The site on this bacterial TPM domain-containing protein poses a problem of mixed chemistry. Its helices, strands and loops set aromatic and aliphatic side chains among charged ones, so a binder must cover greasy surface while giving partners to the polar groups it shields from water.

The target sequence is: MRQALLVLLVCLCLPSAADAQRLHKEKWYQEQWCSEHGGQAEVVLSDSTRADCITATHAVEHDFGPKWAEAIGQALYYSLQTGKRAGIVLILEDQRDRVYWLRLNSTIQHFKLPIDTWAIGAGAVN

The binder is a nanobody, and its starting sequence is: QVQLQESGGGLVQPGGSLRLSCAASGFTYYYGVMSWVRQAPGEGREWVSSIELVFGDIYYADSVKGRFTIARDNVKNTLYLLMDSLKSDDTAVYYCARREGNRGRGKYDYWGQGTQVTVSS

Predicted structure:
Amino acid sequence: MRQALLVLLVCLCLPSAADAQRLHKEKWYQEQWCSEHGGQAEVVLSDSTRADCITATHAVEHDFGPKWAEAIGQALYYSLQTGKRAGIVLILEDQRDRVYWLRLNSTIQHFKLPIDTWAIGAGAVN
Amino acid sequence: QVQLQESGGGLVQPGGSLRLSCAASGFTYYYGVMSWVRQAPGEGREWVSSIELVFGDIYYADSVKGRFTIARDNVKNTLYLLMDSLKSDDTAVYYCARREGNRGRGKYDYWGQGTQVTVSS
């Protein structure tokens, strides 16, 4: 009774997946990916909105997995504003984030949306 | 600049073992797919094995399953292919290849120059 409850309370008192799962801020992932692809980060557009990364070929939105649906709308809008292809980098820090990657890509494929996608993880934790 | 450099190929007898290495640089090693692809003389390229770097999923071609092991070393940014129980059919140039996005069609964005593996008695 006492030992099981104490162990469960310690385990259950661990932050929820959403609270504890941000190993890095979105900007950390954006800076790496954008730099590797020769892009310009945080570009202010003519309507005062901000695109996360503009490369030679893409306007790219960076979002964590749970925001996969919002990322579609933002990527398409920035593509419209820039004339570049829409891109999404989906940040997937946890094995449980697989569902968001699947939802994103199955939606794009089914509706033939003109969006290229990349997934990026947190790092070399084996 | 993304660079992939293979090493560890050589001549080996049937039943022997080799370890191939692919030293990788110029990108964040926390995303994309890293693959081994081989090409025998006069043949097209044949996919051998892949590791997906976000989730760590590992895949093998049926022809090598149980004999080959793909592994990664994130500290050294190095991909390995451990090849055991080699057969004459495994004779090929082995390439390390990288795909970064979900573009489909099995295209790779970057390739190494290859390392020769020859299995012969």

All structures and binding effects here are inferred by computation, not observed. Residues are numbered sequentially along each chain, not by an antibody scheme, and CDR1 to CDR3 are the nanobody's binding loops. Each trial edits the parent, meaning the best design so far.

Q: What happens on changing glutamate 100 to aspartate in CDR3?

A: The edit is predicted to improve binding and is carried forward. Glu100 hydrogen-bonds to target His37, whereas Asp100 bonds to both His37 and Trp118. The shorter side chain seems to place its carboxylate better between these rings. Elsewhere, binder Tyr31 gains contact with His37, and framework Asn74 leaves target Ala124.

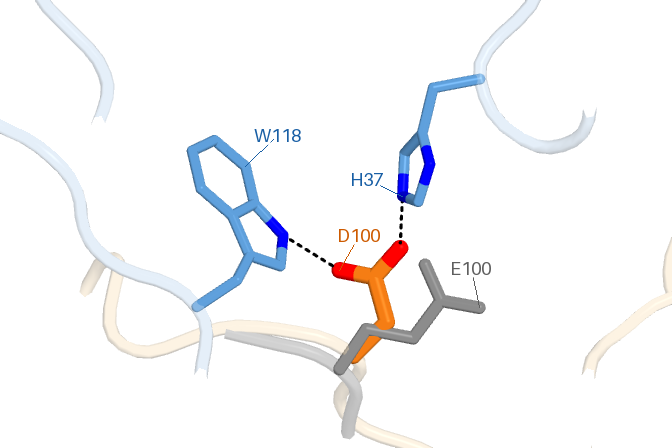
Glutamate 100 to aspartate beside target His37 and Trp118, with the old side chain gray, the new one orange and target residues blue. The close-ups each come from a single predicted structure, whose polar contacts are dashed; the discussion ignores those that don't recur across predictions.

Q: How does phenylalanine 55 to lysine, in CDR2, fare?

A: The variant is predicted to bind far worse, so the parent stays. Phe55 rests against target Leu92, Gln95 and Arg98, with a backbone hydrogen bond to Gln95. With lysine, the binder cannot be reliably placed. Losing the ring and bringing a positive charge toward the target's arginine probably both contribute.

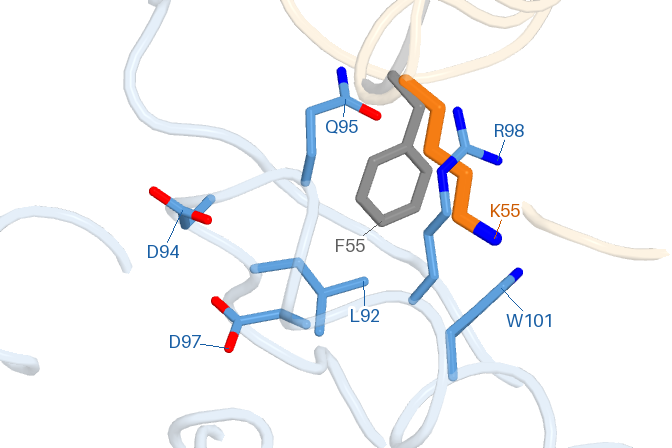
Phenylalanine 55 to lysine, laid onto the parent's pose near target Leu92, Gln95 and Arg98.

Q: In CDR1, what comes of tyrosine 29 to leucine?

A: This variant is superior by the score and becomes the parent. Neither residue touches the target consistently, and hydrogen bonds are lost from binder Thr28 to target Glu36 and from binder Tyr30 to target Gly121. The contacts do not explain the gain.

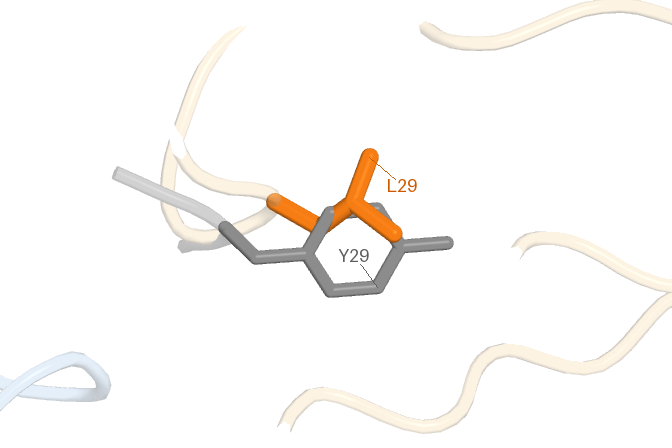
Tyrosine 29 to leucine, with no target residue close enough to draw.

Q: What is the effect of arginine 103 to valine in CDR3?

A: It is predicted to be roughly neutral and is not kept. Arg103 lies against target Asp116, and valine keeps that contact while adding Trp118. A positive charge appears unnecessary here, despite the nearby acid.

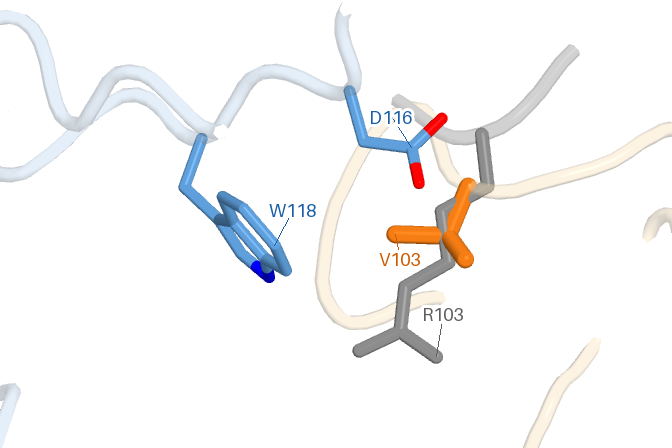
Arginine 103 to valine beside target Asp116 and Trp118.

Q: Suppose the edit is glycine 32 to serine, in CDR1. What follows?

A: It is computed to be strongly unfavorable, and glycine stays. Gly32 only grazes target Ala119, while Ser32 has no stable contact and the binder sits differently. There may be no room for a side chain, or the loop may need a backbone shape that glycine adopts most easily.

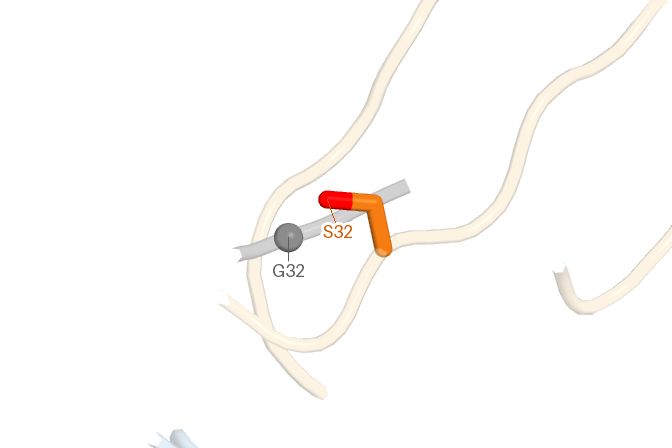
Glycine 32 to serine, with no target residue near enough to show.

Q: How does arginine 103 to asparagine compare with the parent?

A: The two are about level by the score, so the parent is retained. Asparagine touches target Asp116 as arginine does, again suggesting that length and charge matter little for this contact.

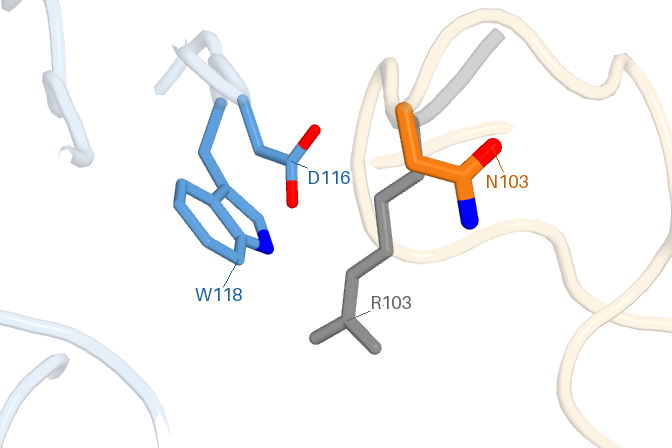
Arginine 103 to asparagine near target Asp116 and Trp118.

Q: And arginine 103 to proline?

A: Proline is predicted to impair binding greatly and is dropped. Contact with target Asp116 disappears, although binder Phe27 now meets target Glu36 and binder Tyr30 engages target Trp28 and Gly121. Since valine and asparagine are tolerated, the likely cause is the backbone, which proline stiffens and deprives of an amide hydrogen.

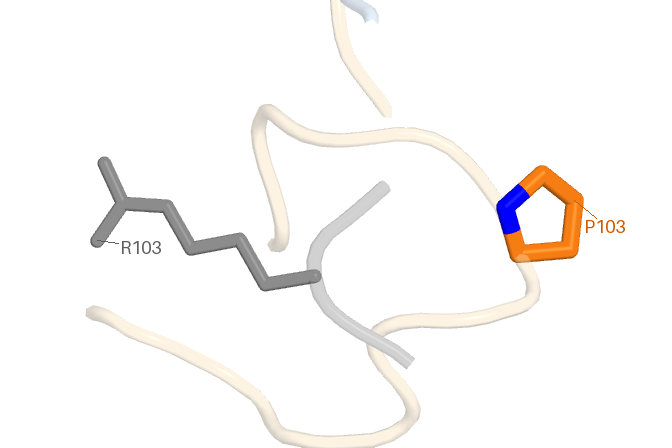
Arginine 103 to proline, with the parent laid onto the new pose and no target residue in drawing range.

Q: What results from pairing tyrosine 30 to leucine with glycine 32 to tyrosine in CDR1?

A: The pair is predicted to be highly deleterious, and neither edit is kept. In the parent, Tyr30 covers target loop residues Gly123 and Ala124, and Gly32 skims Ala119. The variant has no dependable pose. Crowding at position 32 would fit the serine result, but this trial cannot separate the edits.

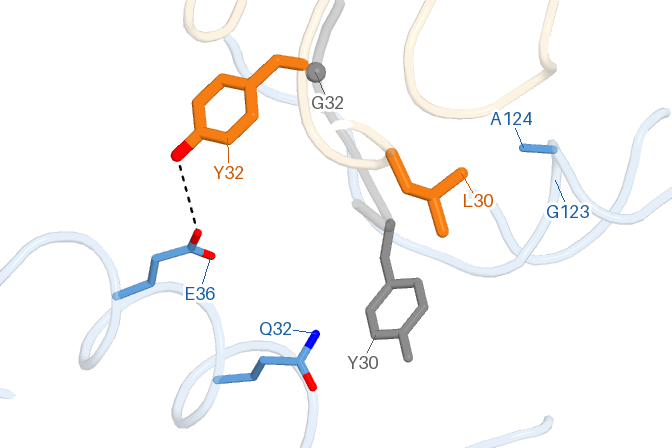
Tyrosine 30 to leucine and glycine 32 to tyrosine, with target Gln32, Glu36, Gly123 and Ala124.

Q: What about valine 54 to isoleucine in CDR2, together with asparagine 102 to serine in CDR3?

A: The variant is far inferior by the score, leaving the parent in place. Ile54 touches target Ala119 and Ile120 as valine does. Ser102 keeps the backbone bond to target Thr117 and adds contacts there, but loses asparagine's hydrogen bond to target Asn105.

Although binder Tyr30 gains target Ile120, binder Tyr31 leaves target Trp33 and His37, and binder Asp100 loses its bond to Trp118. These losses may outweigh the gains, though neither edit can be blamed alone.

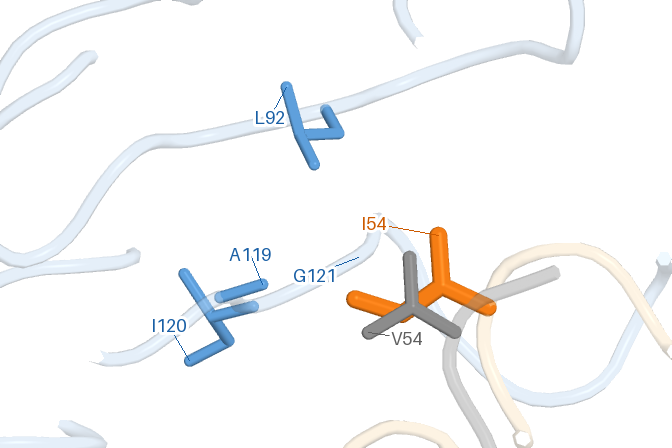
Valine 54 to isoleucine among target Leu92, Ala119, Ile120 and Gly121.

Q: What does tyrosine 30 to histidine do?

A: Predicted binding hardly changes, and tyrosine remains. The smaller ring keeps target Gly123 but gives up Ala124. Meanwhile, the backbone of binder Thr28 bonds to target Glu36 and binder Arg103 reaches target Trp118, perhaps balancing the loss.

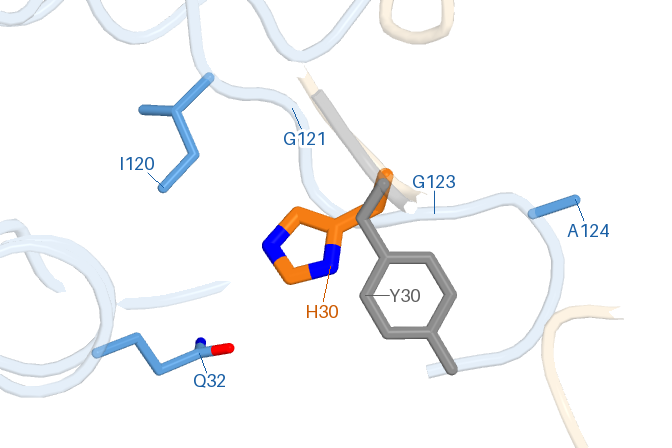
Tyrosine 30 to histidine near target Gly121, Gly123 and Ala124.

Q: How does the design respond to aspartate 100 to phenylalanine?

A: It is predicted to bind much worse, so aspartate stays. Asp100 hydrogen-bonds to target His37 and Trp118, which a phenyl ring cannot do in the same way, and no convincing bound arrangement emerges. Taken with the glutamate comparison, this suggests that the position suits a compact polar group.

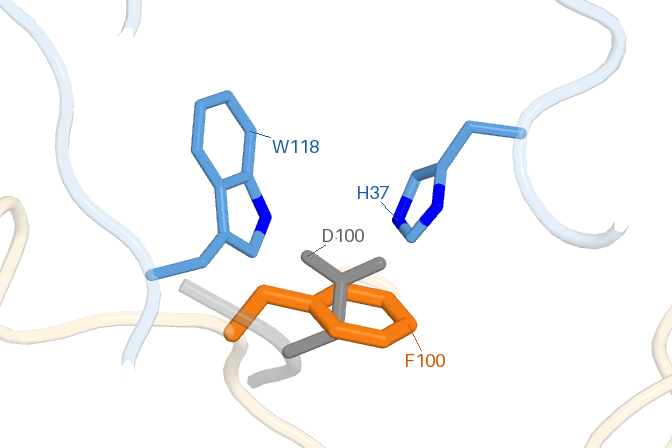
Aspartate 100 to phenylalanine, laid onto the parent's pose beside target His37 and Trp118.

Q: What happens when tyrosine 30 to asparagine accompanies arginine 103 to valine?

A: The combination is computed to be favorable and becomes the parent. Asn30 exchanges tyrosine's packing on target Gly123 and Ala124 for hydrogen bonds to the Gly121 backbone, using both its side chain and its own backbone. Val103 keeps target Asp116 and adds Trp118. Hydrogen bonds also form from binder Thr28 to target Glu36 and from binder Asn102 to target Thr117.

Valine alone is about neutral in the same parent, so Asn30 appears to make the difference, by itself or with valine's help. Its small amide plausibly suits the accessible backbone of a glycine-rich loop.

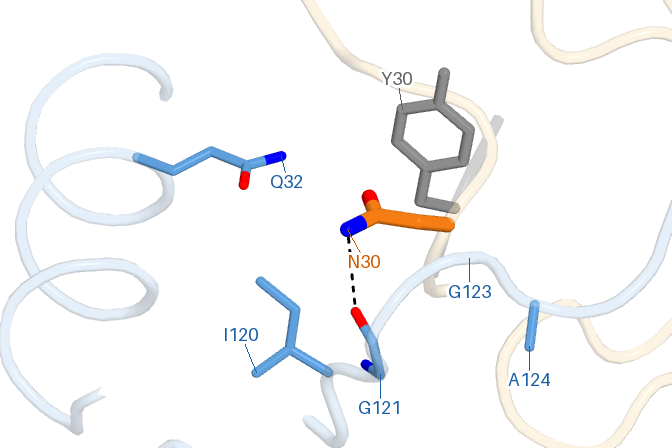
Tyrosine 30 to asparagine near target Gln32, Gly121, Gly123 and Ala124.

Q: Within CDR3, what comes of asparagine 102 to glutamine plus valine 103 to tyrosine?

A: Together they are predicted to be beneficial, and both are carried forward. The positions trade roles. Gln102 gives up asparagine's bonds to target Asn105 and Thr117 and lies against Asp116 and Trp118, valine's former partners. Tyr103 takes over the backbone bond to Thr117 and rests on target Trp101 and Asn105, a helical surface that should suit an aromatic ring.

Binder Arg98 also gains a salt bridge to target Glu36, binder Tyr31 shifts its packing from His37 to Glu36, and binder Asp100 settles against Trp118. Binder Thr28 loses its bond to Glu36. The credit cannot be divided between the edits.

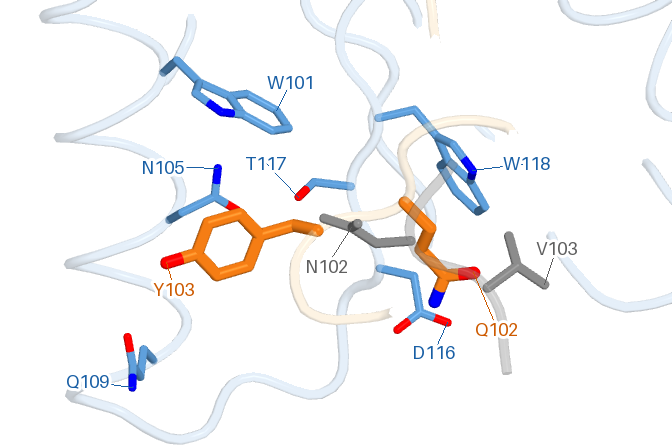
Asparagine 102 to glutamine and valine 103 to tyrosine, with the parent laid onto the new pose near target Trp101, Asn105, Asp116, Thr117 and Trp118.

Q: In CDR1, how does tyrosine 31 to lysine fare?

A: This edit is predicted to impair binding severely and is discarded. Tyr31 nestles against target Trp33, Glu36 and Ile120 and hydrogen-bonds to Glu36. Lysine might seem a partner for that acid, but the pose changes and it meets target Trp101 and Thr117 instead. Tyrosine's ring and hydroxyl probably help anchor the parent's orientation.

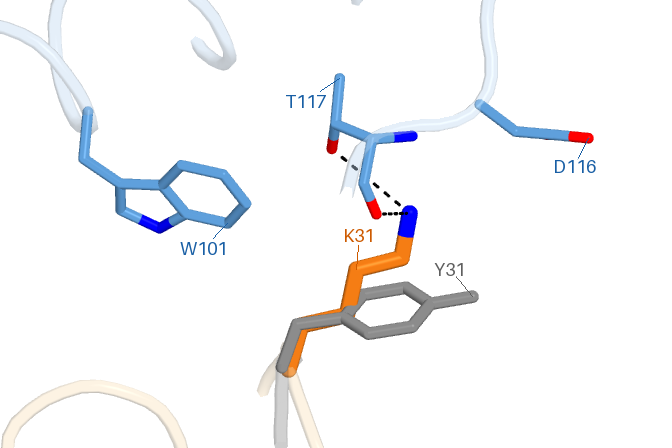
Tyrosine 31 to lysine, with the parent laid onto the new pose near target Trp101, Asp116 and Thr117.

Q: What follows from valine 54 to phenylalanine?

A: The edit is computed to be very unfavorable, so valine stays. Val54 fits against the target's strand residues Leu92, Ala119 and Ile120, whereas the variant finds no trustworthy placement. Both side chains are hydrophobic, which points to size or shape as the likely problem.

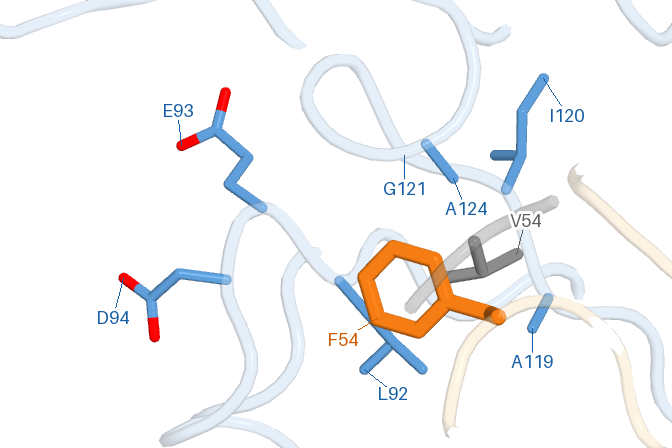
Valine 54 to phenylalanine among target Leu92, Ala119 and Ile120.

Q: What is the effect of arginine 98 to histidine in the binder's CDR3?

A: It is predicted to be about neutral, and the parent stands. The salt bridge to target Glu36 goes, and histidine makes no lasting contact. Binder Thr28 switches its hydrogen bonding from target Gln32 to Glu36, binder Tyr31 trades Trp33 for His37, and binder Asp100 loses packing on Trp118. The bridge may be worth little, or these shifts may offset its loss.

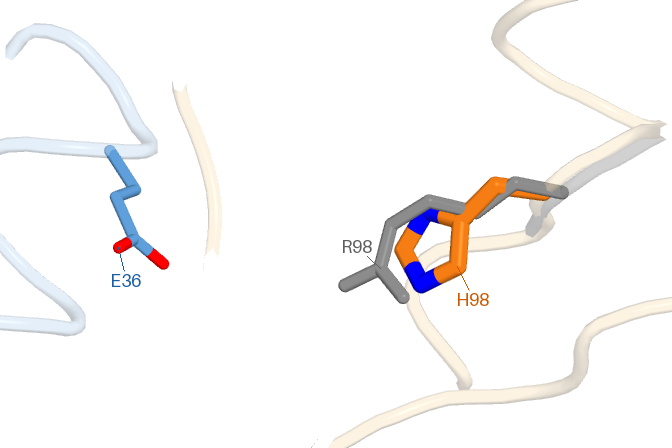
Binder arginine 98 to histidine beside target Glu36.

The best design overall carries Leu29, Asn30, Asp100, Gln102 and Tyr103, and is predicted to bind far better than the start, with a confidently modelled interface.

Its sequence is: QVQLQESGGGLVQPGGSLRLSCAASGFTLNYGVMSWVRQAPGEGREWVSSIELVFGDIYYADSVKGRFTIARDNVKNTLYLLMDSLKSDDTAVYYCARRDGQYGRGKYDYWGQGTQVTVSS

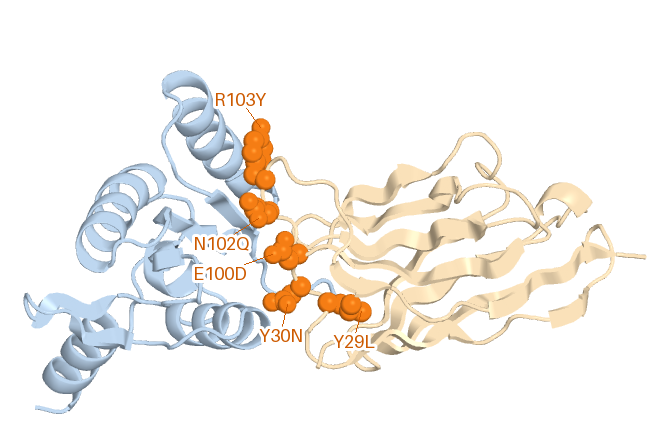
The final complex, with the target pale blue, the binder pale orange and side chains that differ from the start as orange spheres.

The predictions favor a binder that matches each patch of this target in both size and chemistry. In CDR1, that means a small amide at 30 for the target's Gly121 backbone, and tyrosine at 31 for Trp33, Glu36 and Ile120. Glycine is preferred at 32, as is leucine over tyrosine at 29, though no contact explains the latter.

In CDR2, they favor a compact hydrophobe at 54 against target Leu92, Ala119 and Ile120, and an aromatic ring at 55 against target Leu92, Gln95 and Arg98. Binder Asp57, never varied, pairs with that arginine. In CDR3, they favor a short acid at 100 for target His37 and Trp118, and Gln102 paired with Tyr103 to cover target Trp118 and Trp101 while keeping a backbone bond to Thr117.

The edits to avoid, by these predictions, are lysine in place of the rings at 31 or 55, a bulky ring at 54 or 100, a side chain at 32, proline at 103, and Ile54 combined with Ser102.